# Fitting a nanobody to the helix and strand of an LOR/SDH domain protein

The chemical problem at this site is that greasy and acidic side chains sit close together. A helix, a strand and their adjoining loops expose leucines, isoleucines, a valine and a tyrosine, with aspartates scattered among them. A binder has to cover the hydrocarbon without cutting those carboxylates off from water or another polar partner.

The target is an LOR/SDH bifunctional enzyme conserved domain-containing protein from Acidimicrobiia, possibly just one domain of it, and the binder is a nanobody. All structures and outcomes here are model predictions, with no assay behind them.

Target sequence: MTAARAKLELEGHIIDSLLLAKVLDEILDAGADYQILDVVIGRARGDHSRALLALTHPEGAGALDALCSRLAGHGVRRIPDG

Starting nanobody: QVQLVESGGGLVQAGGSLRLSCAASGYTSSAIGMGWYRQAPGKERELVAGIFTVNDATYYADSVKGRFTISRDNAKNTVYLQMNSLKPEDTAVYYCAALITLRRVRQYWGQGTQVTVSS

Predicted structure:
Amino acid sequence: MTAARAKLELEGHIIDSLLLAKVLDEILDAGADYQILDVVIGRARGDHSRALLALTHPEGAGALDALCSRLAGHGVRRIPDG
Amino acid sequence: QVQLVESGGGLVQAGGSLRLSCAASGYTSSAIGMGWYRQAPGKERELVAGIFTVNDATYYADSVKGRFTISRDNAKNTVYLQMNSLKPEDTAVYYCAALITLRRVRQYWGQGTQVTVSS
Repeated sequence: MTAARAKLELEGHIIDSLLLAKVLDEILDAGADYQILDVVIGRARGDHSRALLALTHPEGAGALDALCSRLAGHGVRRIPDG
Repeated sequence: QVQLVESGGGLVQAGGSLRLSCAASGYTSSAIGMGWYRQAPGKERELVAGIFTVNDATYYADSVKGRFTISRDNAKNTVYLQMNSLKPEDTAVYYCAALITLRRVRQYWGQGTQVTVSS
């Protein structure tokens, strides 16, 4: 079984630490791991803050896809690896 | 055990300044983020300012932008809130909070420090 990786973006009003904490904890609950790559806070009004995450799932692409689908409900978007 | 200890609160006249400090201990890794909440009597606790350790990005509630500055020192796990141009509406208990991953991602809280702004 080969680990699968993805980059994810959480966008919107992410500065409520409860939402970010819930997303990160859900990643851990699924048996995956994360690394926070960047956080950008909206300067003028805080409207479009973003967090960039690296996600690694040791159980492979199927498990990764399922997790990403669940995270989409929190506004988490999978982005192409650059 | 994780501990957050606030200091720097007190009584100050409107227009004055205070600097709050929060020292975090009881864990070895950096927090994901640290911040300050406040709670006035009869009101819900609200997030005032936050800072993320990955790149020191900062957040401020609209009610404090331009007056409050959050920072942390190079020793990490210590966060400051510089409060300028204080108003009576800023009167509250101010709580330090930290988002820390041990086995799970959890938010930890200090005991709070009272800030009272009189006219």

Numbering is sequential along each chain, not by an antibody scheme. At the start, the nanobody's CDR2 covers the target's Ile15, Leu20 and the stretch from Ile36 to Ile41. CDR3 lies along the helix and reaches the target's Tyr34, while Ile32 of CDR1 touches the target's Ile36. Substitutions are always in the nanobody, and each candidate is compared with its parent, the best design so far.

## 1. A57S+L99P

A57S+L99P comes out far behind in the prediction. In the parent, Ala57 of CDR2 rests on the target's Val39 and Leu99 of CDR3 on its Ala21, but the candidate has no reliable pose. Serine adds polarity beside hydrocarbon and proline constrains the backbone, so either could be responsible.

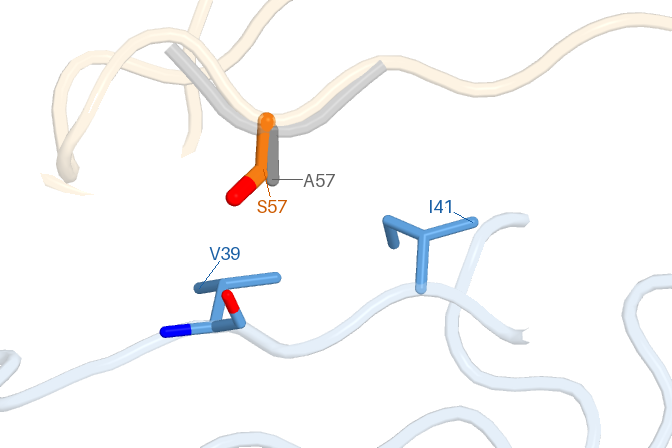
A57S laid onto the parent's pose near target Val39 and Ile41, with the old side chain gray, the new one orange and target residues blue. Dashes in these pictures mark polar contacts in a single prediction; only those that persist from model to model count as bonds in the text.

## 2. Y59F+R104Y

This pair is computed to be unfavorable, and the model cannot place it confidently. Tyr59 in CDR2 covers the target's Ile15 and Ile41, and Arg104 in CDR3 forms salt bridges with its Asp25 and Asp29. The candidate gives up a hydroxyl and a positive charge together, so their costs cannot be separated.

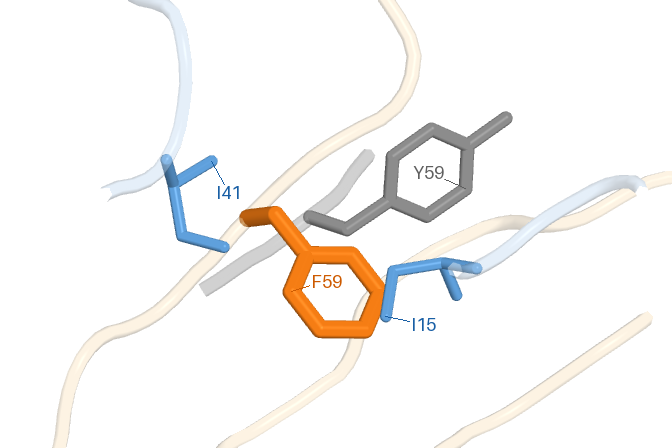
Y59F with target Ile15 and Ile41.

## 3. L99Y+R104Q

L99Y+R104Q is far inferior by the score. Tyrosine brings a large ring to where leucine meets the target's small Ala21, and neutral glutamine cannot reproduce the salt bridges of Arg104. Crowding is plausible, but no trustworthy complex emerges to confirm it.

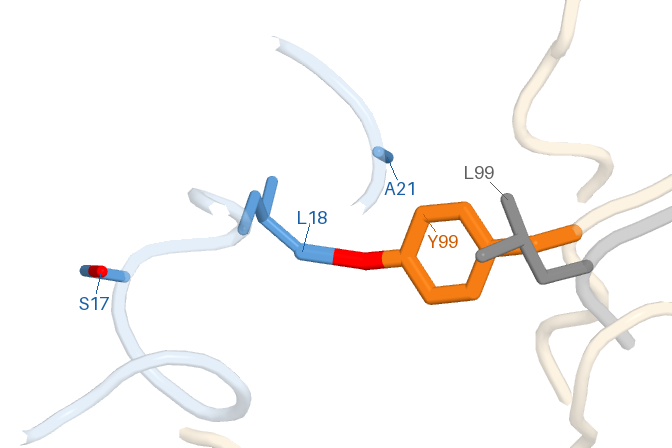
L99Y with target Ser17, Leu18 and Ala21.

## 4. T101R

T101R is expected to enhance affinity. Thr101 in CDR3 offers only a hydrogen bond to the target's Tyr34. Arginine lies against the target's Leu28 and Tyr34 and forms a salt bridge with its Asp33, although the nanobody's Ala57 slips off target Val39.

A long hydrocarbon stem with a charged tip seems well suited to a greasy patch with an acid at its edge. This candidate becomes the parent.

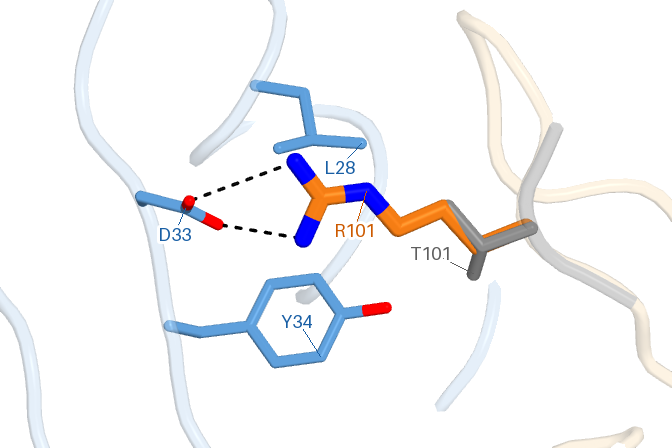
T101R with target Leu28, Asp33 and Tyr34.

## 5. V105F

The prediction puts V105F far behind. Val105 in CDR3 sits against the target's Ala21, Leu24 and Tyr34, with a backbone hydrogen bond to its Asp25. Phenylalanine keeps all of this and adds packing on Asp25.

The losses are elsewhere: Arg101 loses its salt bridge, Ile32 leaves the target's Ile36, and Val54 leaves its Val39. The ring probably fits only by shifting the rest of the nanobody.

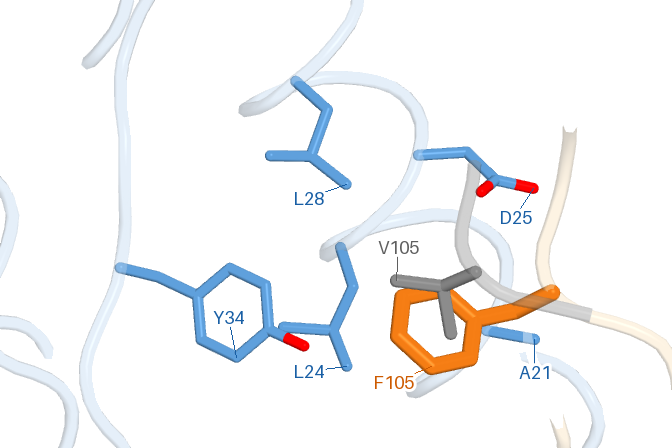
V105F with target Ala21, Leu24, Asp25, Leu28 and Tyr34.

## 6. A57W+Y59I

These two CDR2 substitutions are computed to be strongly unfavorable. The parent's Ala57 only grazes the target's Val39 and Ile41, while Tyr59 covers its Ile15 and Ile41. Tryptophan may not fit, or isoleucine may cover too little, and the pose is too uncertain to say which.

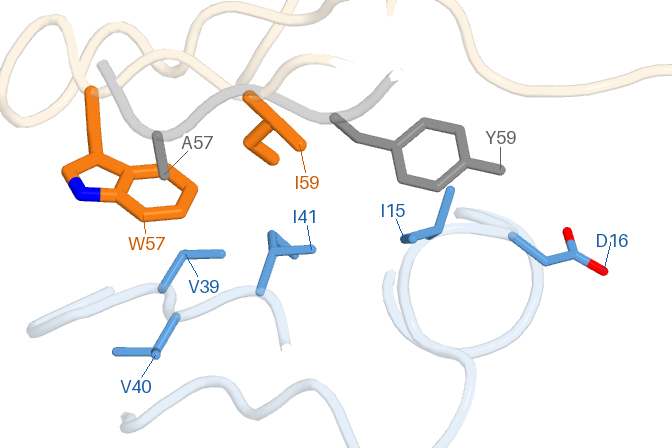
A57W and Y59I with target Ile15, Asp16, Val39, Val40 and Ile41.

## 7. N55S+Y59I

A large reduction in affinity is expected for N55S+Y59I, which yields no dependable pose. Asn55 in CDR2 hydrogen-bonds to the target's Asp38 and to the backbone of its Val39, and the shorter serine may not reach both. The ring at 59 is removed again too, so neither change can be singled out.

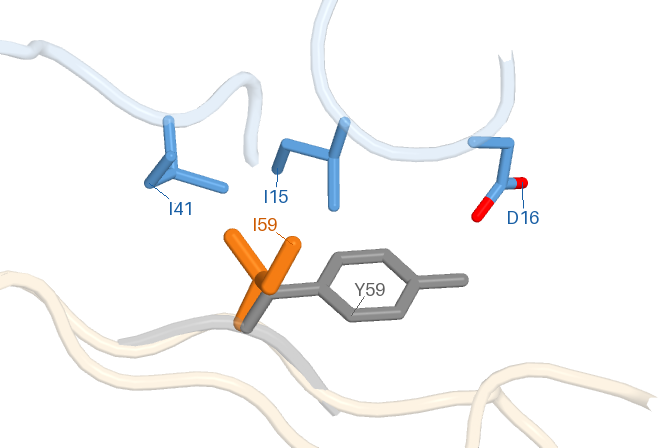
Y59I laid onto the parent's pose near target Ile15, Asp16 and Ile41.

## 8. R101M

R101M is much inferior by the score, and its placement is uncertain. Methionine could in principle cover the target's Leu28 and Tyr34 as arginine does, but it cannot pair with its Asp33. Both threonine and arginine make a polar contact from this position, which suggests that hydrocarbon alone is insufficient.

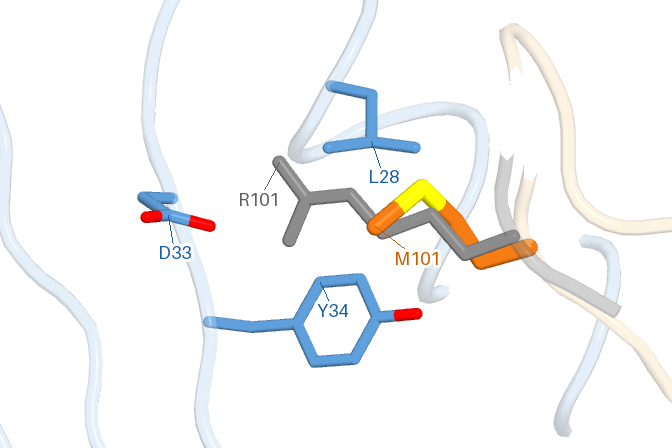
R101M with target Leu28, Asp33 and Tyr34.

## 9. I32W

I32W falls far behind in the prediction. Ile32 makes a compact aliphatic contact with the target's Ile36, whereas the tryptophan version finds no convincing position on the target. The likely reading is that an indole is too bulky here.

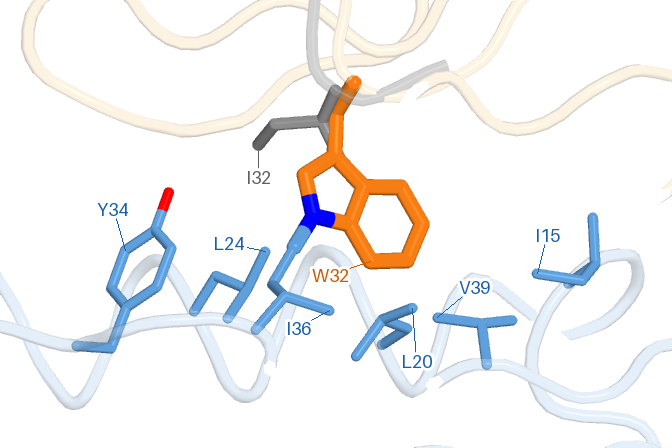
I32W with target Ile15, Leu20, Leu24, Tyr34, Ile36 and Val39.

## 10. G33N+Q107V

G33N+Q107V is computed to be favorable. Gly33 in the nanobody's CDR1 has no steady contact, whereas asparagine hydrogen-bonds to the target's Ser17. In CDR3, Gln107 touches the target's Leu18, and valine covers both Ser17 and Leu18. Meanwhile Phe52 trades the target's Ile15 for Ile14 and Leu20, and Val105 gains packing on its Asp25.

An amide for the serine and a nonpolar group for the leucine both make chemical sense, though the credit belongs to the pair. Both are carried forward.

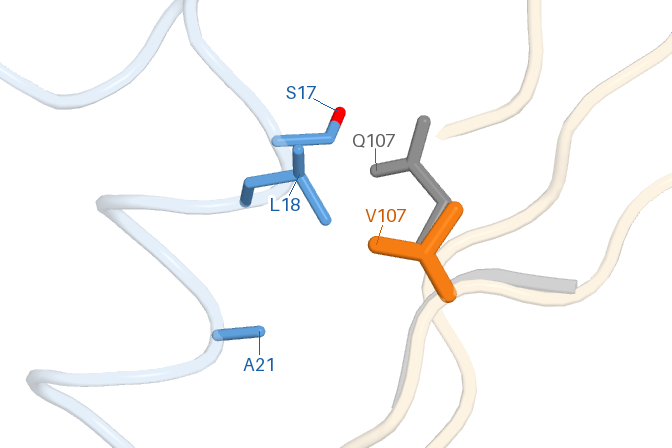
Q107V with target Ser17, Leu18 and Ala21.

## 11. R104N+V105T

This CDR3 pair comes out ahead in the prediction. Asn104 still rests on the target's Asp25 but gives up arginine's salt bridges to Asp25 and Asp29. Thr105 keeps valine's contact with the target's Leu24 and the backbone bond to Asp25, loses its other packing, and gains a hydrogen bond to Tyr34. The target's Tyr34 also picks up packing from Ile32 and a backbone hydrogen bond from Arg101.

Threonine is close to valine in shape, so it may add a polar partner without crowding. The two effects are not separated, but the salt bridges from 104 are evidently dispensable in this setting. This is the new parent.

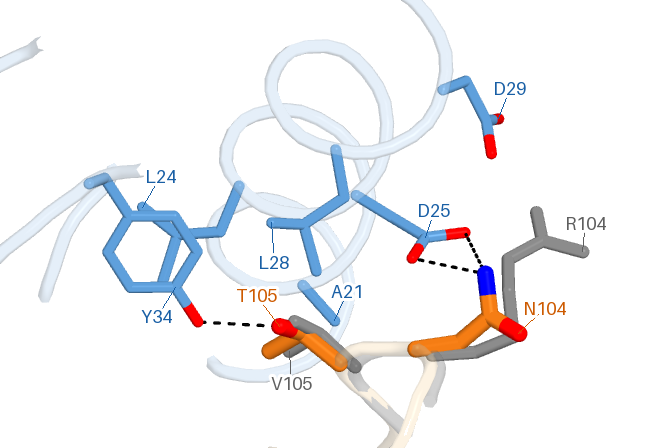
R104N and V105T with target Ala21, Leu24, Asp25, Leu28, Asp29 and Tyr34.

## 12. V54I+T105V

By the score, V54I+T105V is about level with the parent, which stays. Val54 in CDR2 touches the target's Asp38 and Val39, while isoleucine touches Ile36, Leu37 and Val39. Valine at 105 restores the broader packing, but the target's Tyr34 loses the contacts it has just gained. The changes may offset each other, or each may matter little.

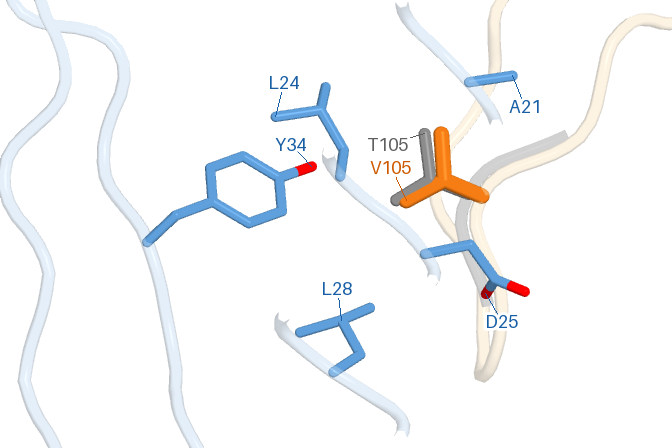
T105V with target Ala21, Leu24, Asp25, Leu28 and Tyr34.

## 13. L99F+V107M

L99F+V107M is expected to reduce affinity sharply. The parent's Leu99 sits on the target's Leu20 and Ala21, and Val107 on its Ser17 and Leu18. Both replacements are larger and could overfill the space along the helix, though no reliable pose is available to show it.

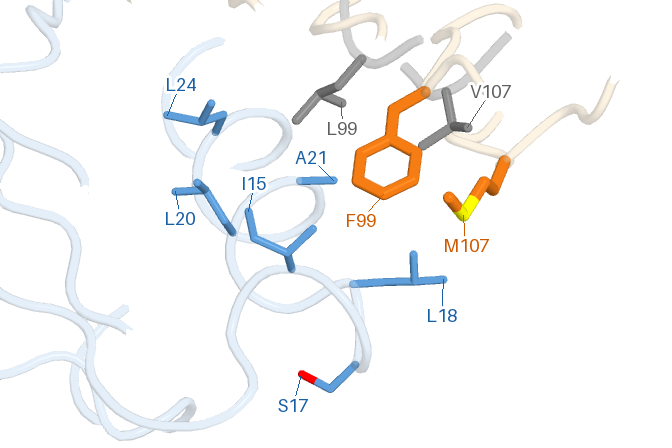
L99F and V107M with target Ile15, Ser17, Leu18, Leu20, Ala21 and Leu24.

## 14. R103F

R103F is computed to be roughly neutral and is not kept. Arginine and phenylalanine alike only brush the target's Leu28. This CDR3 position probably lies too far out for its chemistry to matter much.

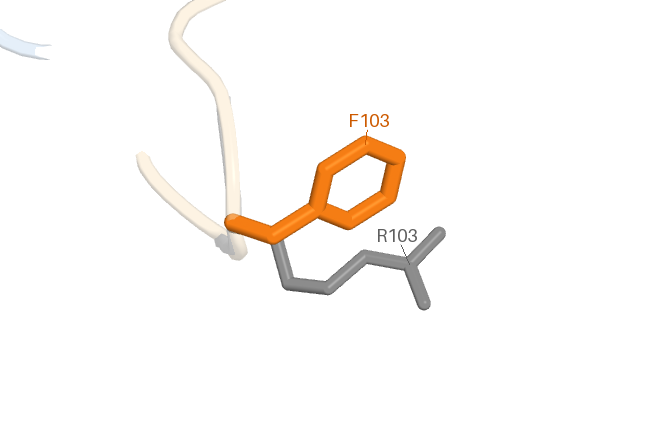
R103F, with no target residue near enough to draw.

## 15. L99I+T105N

The prediction leaves L99I+T105N far behind, without a credible complex. Isoleucine moves the branch point of the side chain facing the target's Leu20 and Ala21. Asparagine stays polar but lacks the threonine methyl that can pack against the target's Leu24. Either change of shape might spoil a close fit.

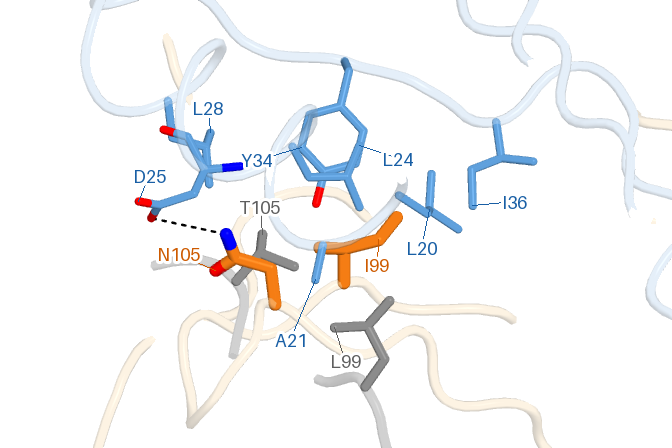
L99I and T105N with target Leu20, Ala21, Leu24, Asp25, Leu28, Tyr34 and Ile36.

## 16. I32L+N55R

I32L+N55R is inferior by the score, and by a wide margin. Leucine reshapes the contact with the target's Tyr34 and Ile36. Arginine might seem a natural partner for its Asp38, but is much longer than the asparagine that also bonds to the Val39 backbone. With the pose unresolved, the cause remains open.

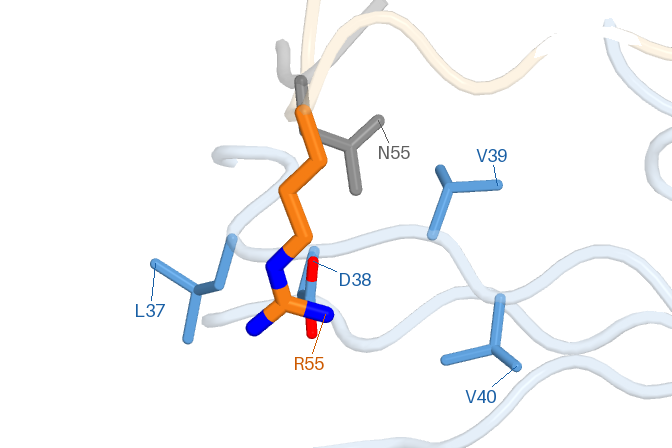
N55R laid onto the parent's pose near target Leu37, Asp38, Val39 and Val40.

## 17. V54F

V54F is computed to be highly unfavorable. Phenylalanine keeps valine's contacts with the target's Asp38 and Val39 and adds Ile36. Framework Leu47 also gains the target's Asp16, and Phe52 moves from its Ile14 to Ile15.

However, the hydrogen bonds from Asn33 to target Ser17 and from Asn55 to target Asp38 both disappear. The ring appears to pull these polar pairs apart, and the extra packing does not compensate.

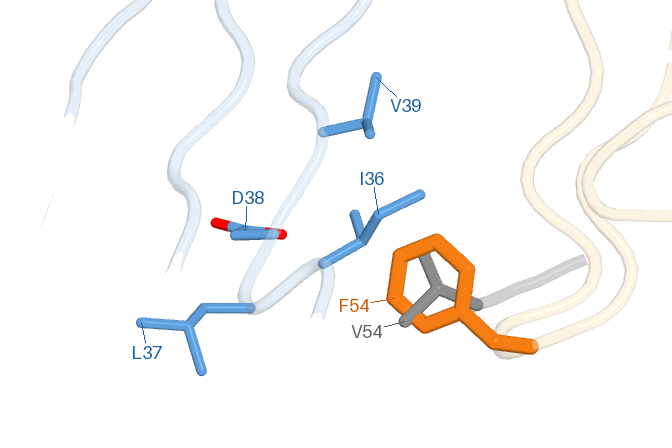
V54F with target Ile36, Leu37, Asp38 and Val39.

## 18. F52I+Y59F

Affinity is expected to drop steeply with F52I+Y59F, and the model settles on no clear pose. Phe52 in CDR2 spans the target's Ile14, Leu20, Val39 and Ile41, probably more than isoleucine can cover. The hydroxyl of Tyr59 goes at the same time and may share the blame.

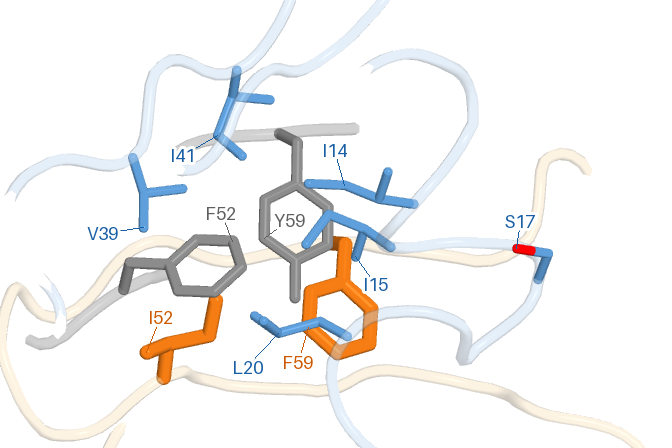
F52I and Y59F with target Ile14, Ile15, Ser17, Leu20, Val39 and Ile41.

## 19. F52L+Y59G

F52L+Y59G comes out far behind in the prediction, with no reliable placement. Leucine shrinks the side chain at 52, and glycine removes the one covering the target's Ile15 and Ile41. Losing both rings presumably leaves much of this hydrophobic patch uncovered.

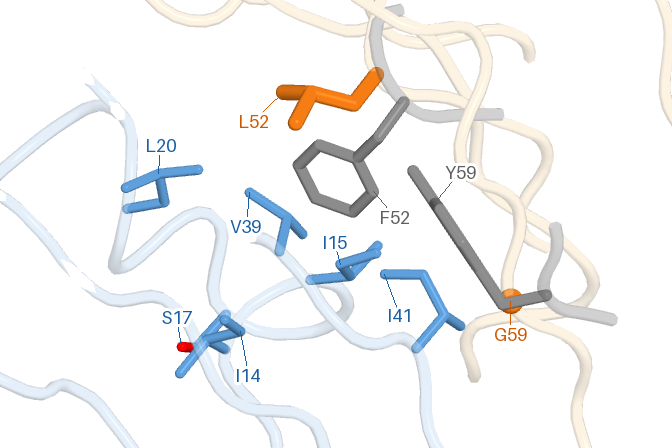
F52L and Y59G with target Ile14, Ile15, Ser17, Leu20, Val39 and Ile41.

## What the predictions favor at this site

The best design is candidate 11, carrying G33N+T101R+R104N+V105T+Q107V. It is far superior to the start by the score, and its modelled interface is confident.

Final nanobody: QVQLVESGGGLVQAGGSLRLSCAASGYTSSAINMGWYRQAPGKERELVAGIFTVNDATYYADSVKGRFTISRDNAKNTVYLQMNSLKPEDTAVYYCAALIRLRNTRVYWGQGTQVTVSS

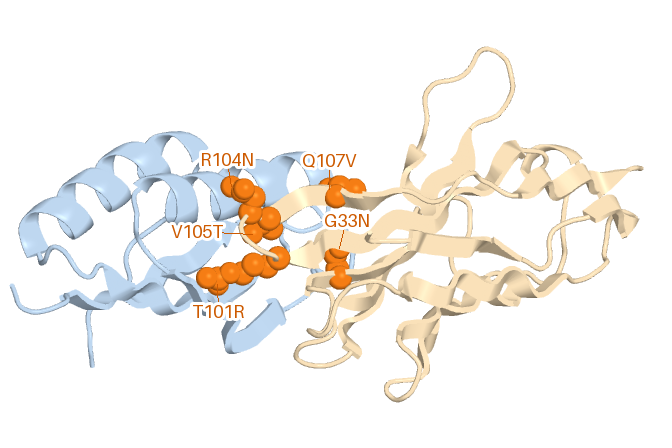
The final complex, with the target pale blue, the nanobody pale orange and the side chains that differ from the start as orange spheres.

Over the target's hydrophobic patch around Ile14, Ile15 and Ile41, the predictions favor keeping the nanobody's Phe52 and Tyr59, supported by Leu47. Compact aliphatic residues suit the other nonpolar contacts: Ile32 and Val54 on the strand, and Leu99 and Val107 on the helix.

Polar groups are favored where they have a specific partner. Asn33 meets the target's Ser17, and Asn55 meets its Asp38 and the Val39 backbone. Arg101 supplies both packing and a charge for the target's Asp33, the clearest gain from a single substitution. Position 105 suits a small branched residue, with threonine adding a bond to the target's Tyr34. Position 104 can do without a charge, and 103 appears tolerant.

The predictions argue most directly against large rings at 32, 54 and 105, and against swapping Arg101 for nonpolar methionine. Changes at 52, 55, 57, 59 and 99 also fare poorly, but only ever appear in pairs, so that evidence is weaker. Overall, the model favors closely fitting side chains that preserve the polar pairs over added bulk that disturbs them.